The binder covered a patch of loops on a pentapeptide repeat protein from Pelagomonadales, a surface where small and nonpolar side chains lay among charged ones. The effects on binding described here were inferred from computed models of the complex, and neither structures nor outcomes were measured.

Target sequence: MLALLCLSALKEEATGLRPVCSRVEALRGLAAWSSMAVTSRAMAVSGGGKDYAGATIAGEDFSNGQYANKDFSGVDAAGTNFKNSKLRGARFFKADVAGADFSGSDLTAASFEGANLDGTKLTGSVCEGSAFSQTLETVGDISQVDFTDAVIRQDINRRLCERSDAKGVNPTTGVSTRDSLFCPD

Starting binder, a miniprotein of 69 residues: DRLKEKLRNRAIKAVANALNDEQREEFLHLIYGARTDEEFARVYREYVAKVPSEADRVEPMAMLAAYLQ

Backbone model:
Amino acid sequence: MLALLCLSALKEEATGLRPVCSRVEALRGLAAWSSMAVTSRAMAVSGGGKDYAGATIAGEDFSNGQYANKDFSGVDAAGTNFKNSKLRGARFFKADVAGADFSGSDLTAASFEGANLDGTKLTGSVCEGSAFSQTLETVGDISQVDFTDAVIRQDINRRLCERSDAKGVNPTTGVSTRDSLFCPD
Amino acid sequence: DRLKEKLRNRAIKAVANALNDEQREEFLHLIYGARTDEEFARVYREYVAKVPSEADRVEPMAMLAAYLQ
Repeated sequence: MLALLCLSALKEEATGLRPVCSRVEALRGLAAWSSMAVTSRAMAVSGGGKDYAGATIAGEDFSNGQYANKDFSGVDAAGTNFKNSKLRGARFFKADVAGADFSGSDLTAASFEGANLDGTKLTGSVCEGSAFSQTLETVGDISQVDFTDAVIRQDINRRLCERSDAKGVNPTTGVSTRDSLFCPD
Repeated sequence: DRLKEKLRNRAIKAVANALNDEQREEFLHLIYGARTDEEFARVYREYVAKVPSEADRVEPMAMLAAYLQ
């Protein structure tokens, strides 16, 4: 059991630790493994240069991650899971994020200029100060989104307010989606 | 700081709202990629110069000054 936990600790854990035999300590292996696995994955994809620009990550799991200020320009992220991720200042210029799931994510000051947002879920995300182009018109879900100070063309904003899912309150900020878009009621 | 973020966003909107669609897209791509106040100011001034009316440049430049303080 302890030897197995030590070997397991080299593979996964919940606390951001590498798989080291620190059984703290009976449970250290499991904790170390999960944390280190997540950290290693993030480090592997967040190298220098363009970060994720032009990468193919379609359908992959990027949930619960730390991606502040990362460059995802031109990425193929169709159907990618970004749930509950920290994406403050992340850039998705001309990215393909069709059907991607950003539910509950922090997208503060993120930009989606020219991104394919067809069917993309923004449910409950914080989009304060984010930038969007006309491609936002085909987004899949905007319920509970906080669009405070978002840069959206007025005609696009008006159409968003006509959607049946322009509703709810952001669970993180407490801001009404309709209020954040200045929707008439 | 929260105030500085709000000043940044107000400054960006002032220019974006005064540009045509093509310039707006270029501006937003570059300004959201700016990593330093120097880079922000350089991009910002470049696009303020593209705003057609001199009267419409006054407010954006005042907002830039407020942001940089």

The binder met the target mainly through its first two helices. Each design made a substitution in the running best and was compared with it.

The first design, with leucine in place of Asn17 in the binder's first helix, ranked far higher and became the running best. Asparagine had made no steady contact, whereas leucine grazed the target's Val151 and Ile152, and the binder's Lys13 gained packing against target Ala150. A nonpolar side chain probably suited this hydrophobic spot, although the new contacts were light for so large a gain.

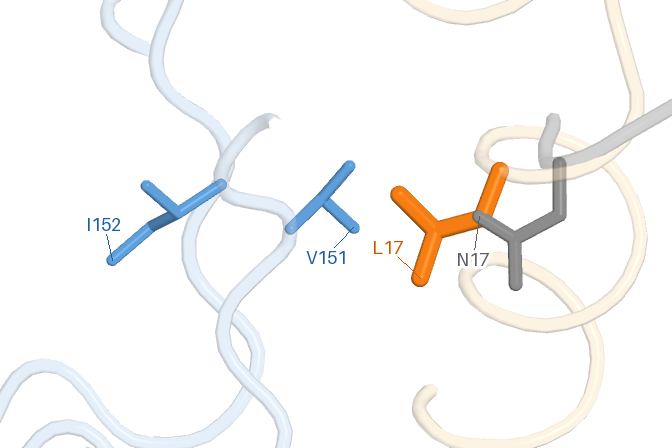
Leucine (orange) in place of Asn17 (gray), with the target's Val151 and Ile152 (blue). These views use one predicted model apiece and draw its polar contacts as dashes; only those that persist from model to model count as bonds in the text.

Glutamine in place of Asn9, in the same helix, gave a predicted loss. Asparagine had rested on the target's Gly129, and the longer amide also reached Glu128, but the binder shifted. Extra reach alone was evidently not enough, and Asn9 stayed.

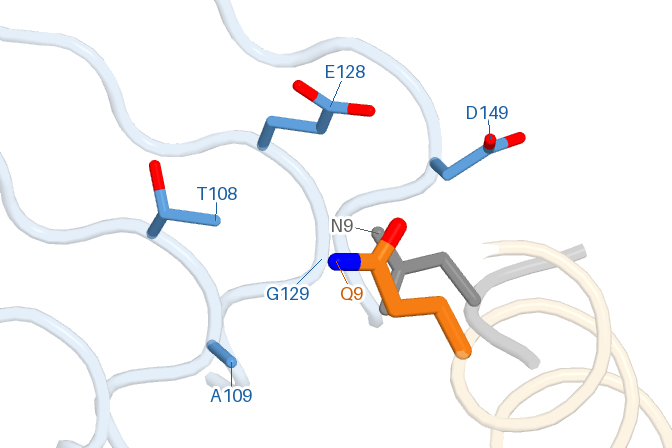
Glutamine in place of Asn9, with target Thr108, Ala109, Glu128, Gly129 and Asp149.

With methionine in place of Tyr32, in the second helix, computed binding went down. Tyrosine had lain against the target's Ala109, Ala110, Ser111 and Ala131 and hydrogen-bonded to the backbone of Gly129. Methionine kept only Ala109 and Ser111, suggesting that a flexible chain covered these small residues less well than a flat ring.

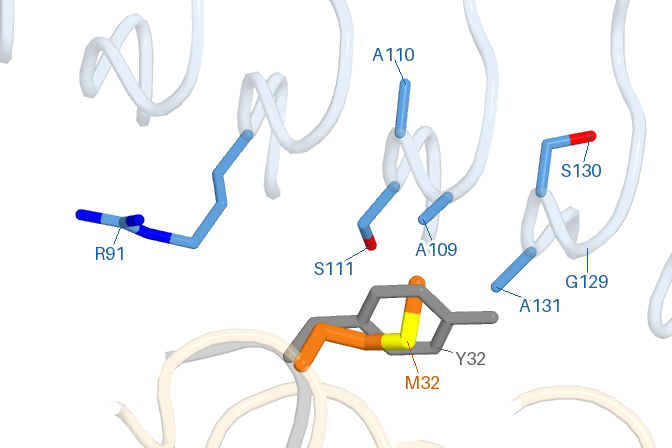
Methionine in place of Tyr32, with target Ala109, Ala110, Ser111, Gly129 and Ala131.

Threonine in place of Leu17 brought a large predicted loss. The light contact with the target's Val151 and Ile152 disappeared and the pose moved. Threonine was probably too short and polar to do leucine's work.

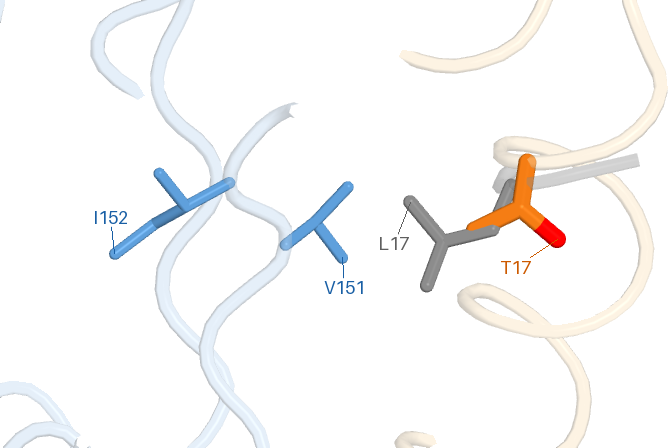
Threonine in place of Leu17, with target Val151 and Ile152.

A design carrying alanine in place of Tyr32 ranked far lower. The ring's packing and the hydrogen bond were both gone, leaving a methyl group that only brushed the target's Arg91 in an altered pose. Set beside methionine, this suggested that the penalty grew as less of the surface was covered.

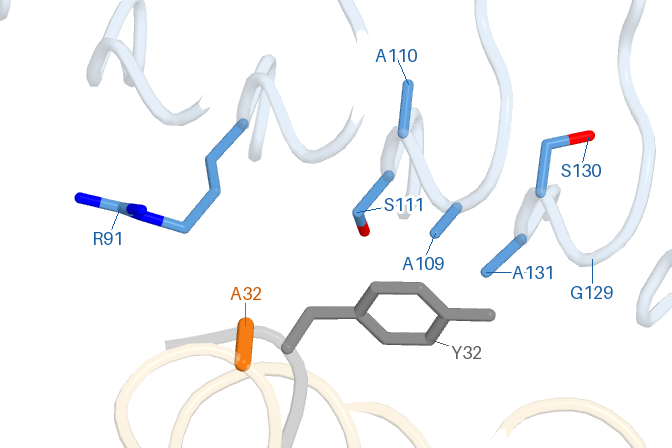
Alanine in place of Tyr32, with target Arg91, Ala109, Ser111 and Ala131.

Tyrosine in place of Leu28, a helical turn away, sent computed binding sharply down. Leucine had nestled against the target's Ala131 and Val151. The variant could not be placed reliably on the target, so its contacts were unknown, but the larger, polar-tipped ring may not have fitted.

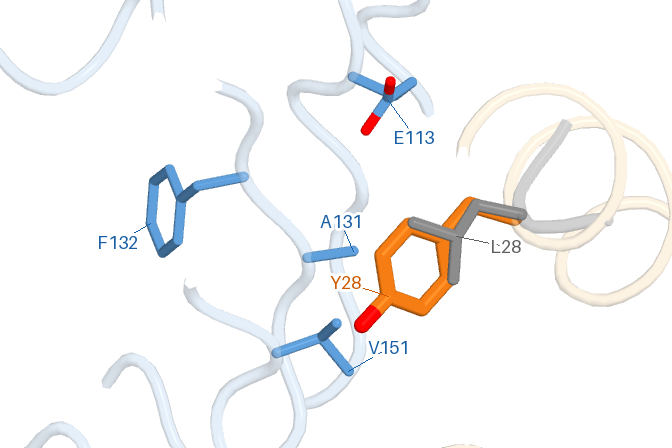
Tyrosine in place of Leu28, laid onto the earlier pose, with target Glu113, Ala131, Phe132 and Val151.

Valine in place of His29, also in the second helix, ranked lower. Both side chains lay against the target's Phe93, but the binder sat differently with valine. Histidine's flat ring may have been the better partner for an aromatic neighbor.

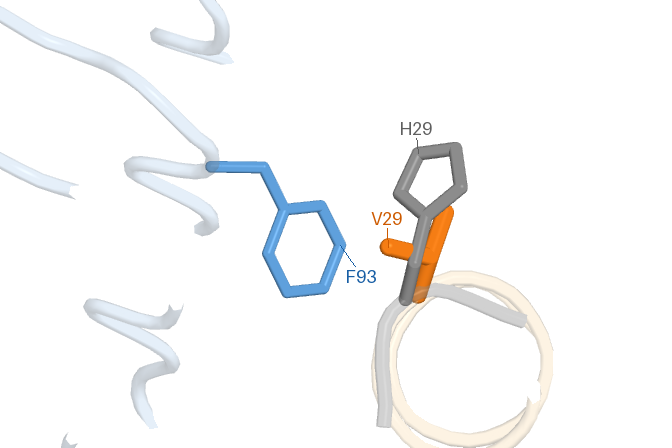
Valine in place of His29, with target Phe93.

For tyrosine in place of Pro60, in the fourth helix, there was a predicted gain, and this design became the running best. Neither residue touched the target steadily, so direct contacts did not explain the result. The pose shifted, perhaps because replacing proline, which strains most helical positions, altered the binder's own structure.

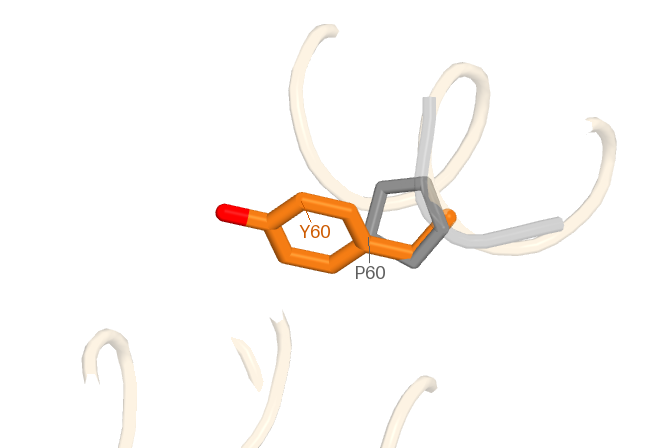
Tyrosine in place of Pro60, with no target residue close enough to be drawn.

Computed binding went down with glutamine in place of Arg24, in the second helix. Old and new side chains alike only skimmed the target's Arg153, leaving the loss unexplained. Removing a positive charge near another might have been expected to help, but it did not.

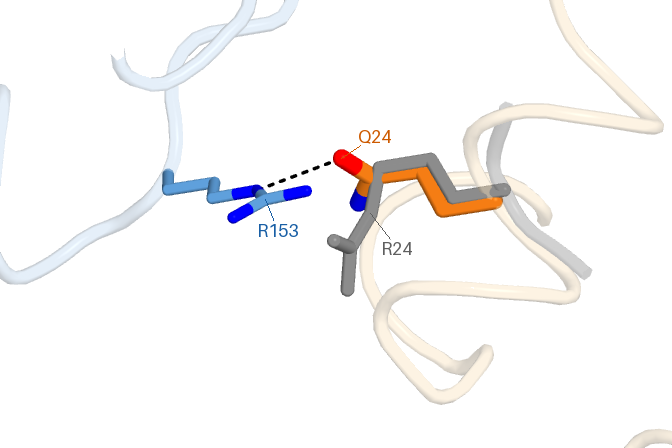
Glutamine in place of Arg24, with target Arg153.

Glutamine in place of Leu17 ranked lower. Leucine had lightly touched the target's Val151, Ile152 and Arg153, while glutamine found no steady partner. The binder's Ala16 also lost its packing on Val151, and salt bridges from its Asp21 and Glu25 to target Arg153 and Lys94 disappeared. Since asparagine, threonine and glutamine all trailed leucine, nonpolar character seemed to matter more than length.

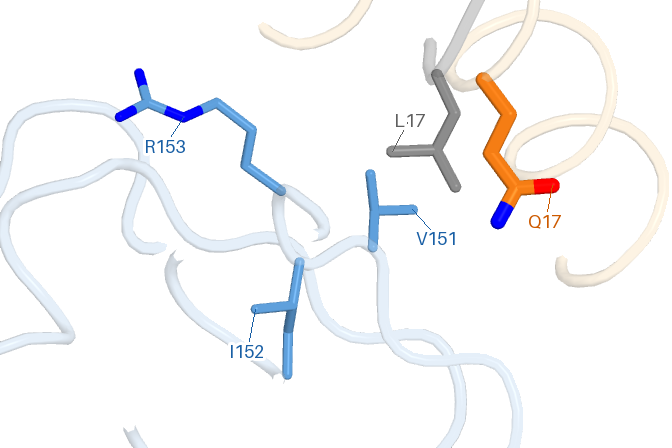
Glutamine in place of Leu17, with target Val151, Ile152 and Arg153.

Leucine in place of Arg24 produced a predicted loss. The faint contact with the target's Arg153 vanished and the binder moved, drawing its Glu25 off target Lys94 and Glu113, and its Arg10 out of packing with Asp149. As neither replacement matched it, Arg24 may have helped indirectly to hold the interface in position.

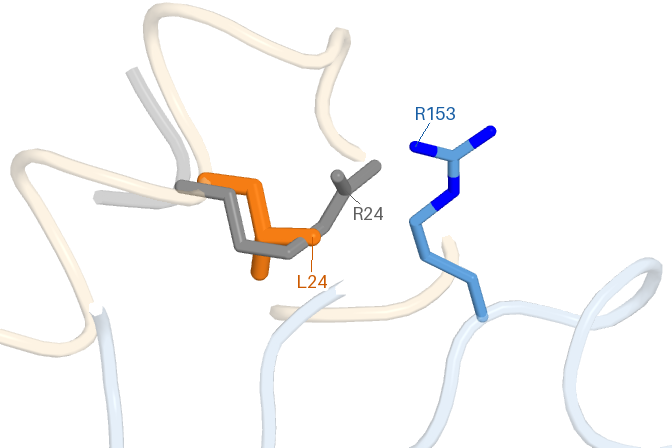
Leucine in place of Arg24, with target Arg153.

With histidine in place of Arg10, in the first helix, the design ranked far lower. Arginine had packed against the target's Asp149 and formed a salt bridge with it. Histidine still packed there but offered a hydrogen bond instead, while the pose changed and the binder's Ala16 left target Val151. A short, mostly neutral side chain probably suited this acidic site poorly.

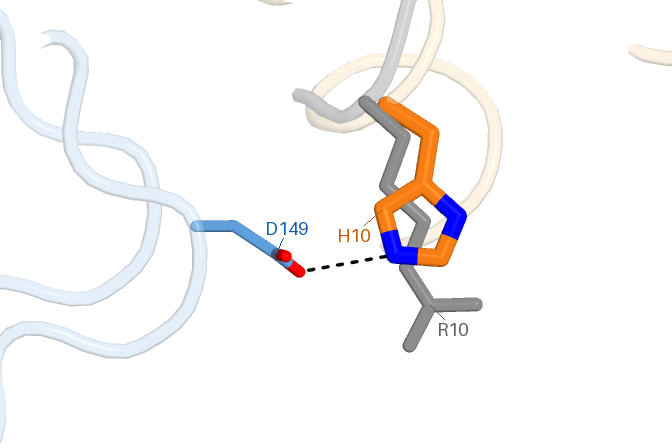
Histidine in place of Arg10, with target Asp149.

Phenylalanine in place of Asn9 raised computed binding, and the substitution joined Leu17 and Tyr60 in the running best. Where asparagine had touched only the target's Gly129, the ring spread across Thr108, Ala109, Glu128, Gly129 and Asp149. The binder's Arg2 gained a salt bridge to Glu128, and its Arg35 no longer lay near the like-charged Arg91, though Arg10 lost its packing on Asp149. Broad coverage by the ring was the likeliest source of the gain.

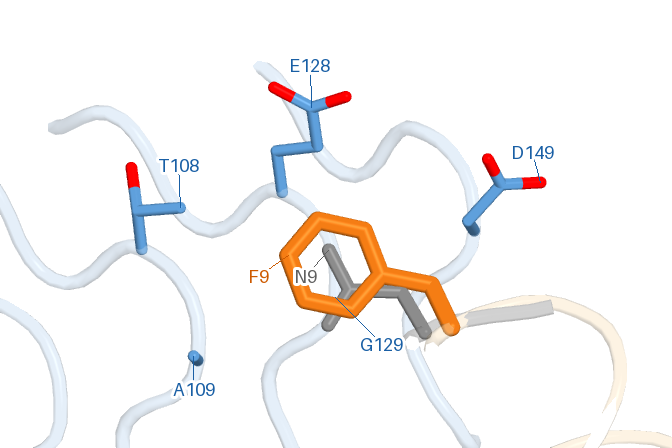
Phenylalanine in place of Asn9, with target Thr108, Ala109, Glu128, Gly129 and Asp149.

Glutamine in place of Phe9 then gave a large predicted loss. Contact shrank to the target's Gly129, and the binder's Arg2 and Arg35 came near the positively charged Arg88 and Arg91 of the target. Glutamine had now trailed both asparagine and phenylalanine, which suggested that a longer polar chain could not stand in for a ring.

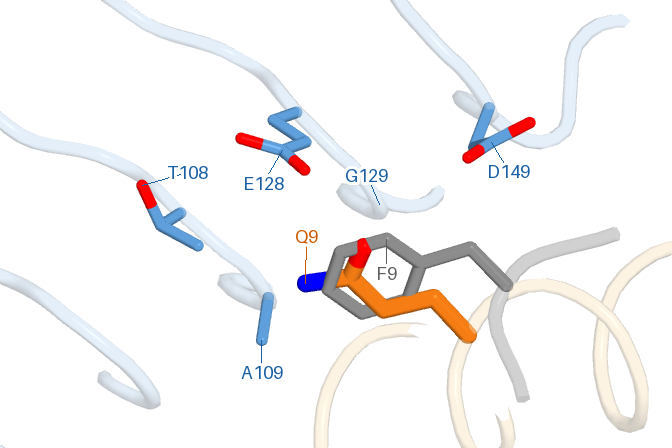
Glutamine in place of Phe9, with target Thr108, Ala109, Glu128, Gly129 and Asp149.

Phenylalanine in place of Tyr32 ranked about level, and tyrosine was retained. The ring still covered the target's Ala109, Ala110, Ser111 and Ala131, but the hydrogen bond to Gly129 and a contact with Phe93 were lost, while the binder's Arg10 regained packing on Asp149. Taken with methionine and alanine, this pointed to the ring as more important than its hydroxyl.

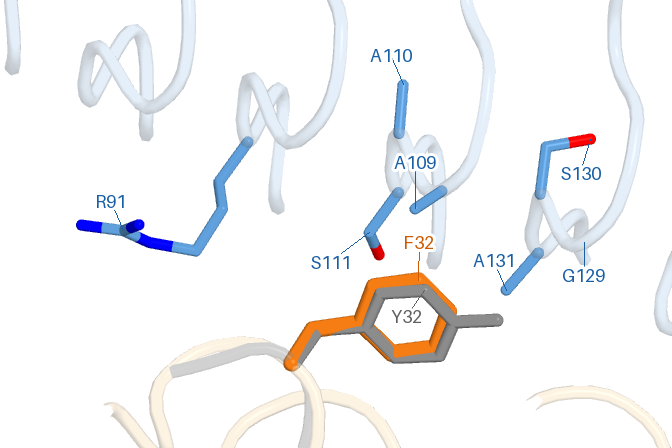
Phenylalanine in place of Tyr32, the old binder laid onto the new pose, with target Ala109, Ala110, Ser111, Gly129 and Ala131.

Isoleucine in place of Lys6, in the first helix, left computed binding essentially unchanged and was not adopted. A salt bridge to the target's Glu128 gave way to a glancing contact with Asp149. The binder's Arg10 also packed on Asp149, and its Glu25 was no longer close in charge contact with the acidic Glu113. Either the bridge contributed little or these changes offset its loss.

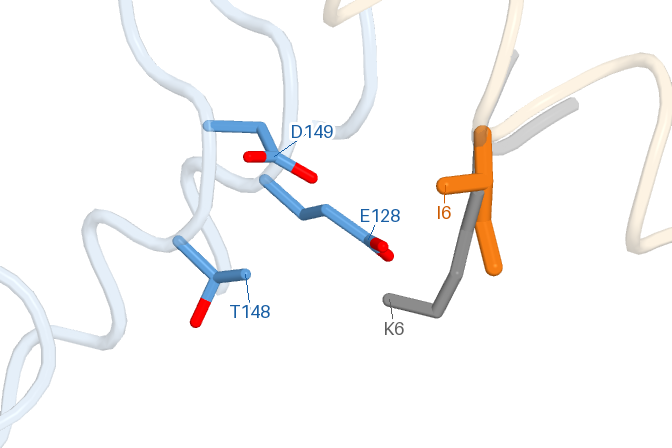
Isoleucine in place of Lys6, with target Glu128, Thr148 and Asp149.

Lysine in place of Arg10 brought no clear predicted gain or loss, so arginine stayed. In this background arginine only grazed the target's Asp149, whereas lysine packed against it and formed a salt bridge. The added bridge earned nothing evident, but the contrast with histidine suggested that either long, positive side chain would serve.

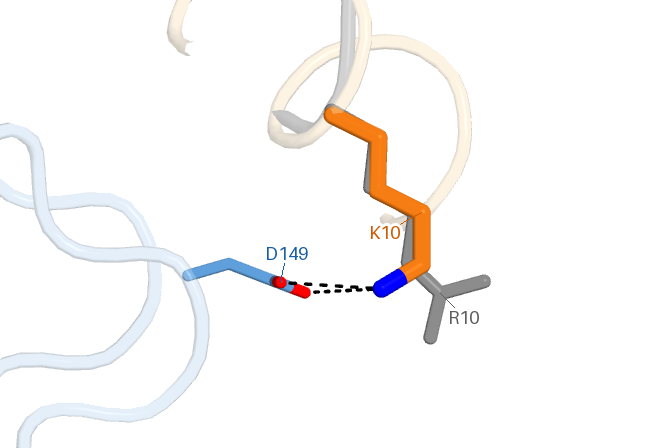
Lysine in place of Arg10, with target Asp149.

The best design overall carried phenylalanine in place of Asn9, leucine in place of Asn17 and tyrosine in place of Pro60. It ranked far higher than the starting binder, and its interface was predicted with confidence.

Final sequence: DRLKEKLRFRAIKAVALALNDEQREEFLHLIYGARTDEEFARVYREYVAKVPSEADRVEYMAMLAAYLQ

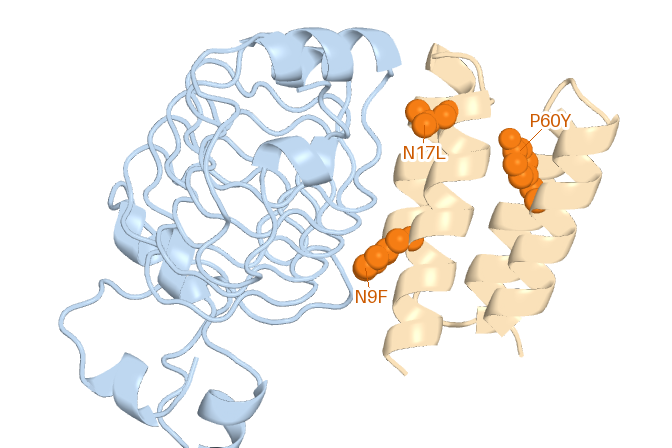
The final complex, with the target pale blue, the binder pale orange and the side chains that differ from the start as orange spheres.

For this target, the predictions favored aromatic rings over the loops' small residues: phenylalanine at binder position 9, across target Ala109 and Gly129, and tyrosine or phenylalanine at 32, across Ala109 to Ser111 and Ala131. They favored leucine at 17 and 28, beside target Val151, histidine at 29 against Phe93, and arginine or lysine at 10 near Asp149. Arginine at 24 and tyrosine at 60 were also preferred, for reasons the contacts left unclear.

Around this core, the binder's Lys13 and Ala16 packed on target Val151, and salt bridges joined its Arg2 and Lys6 to Glu128, Glu5 to Arg88, Asp21 to Arg153 and Glu25 to Lys94. Of these residues only Lys6 was varied, and it proved replaceable. The predictions argued against polar side chains at 17, amides at 9, histidine at 10, tyrosine at 28, valine at 29, glutamine or leucine at 24, and giving up the ring at 32.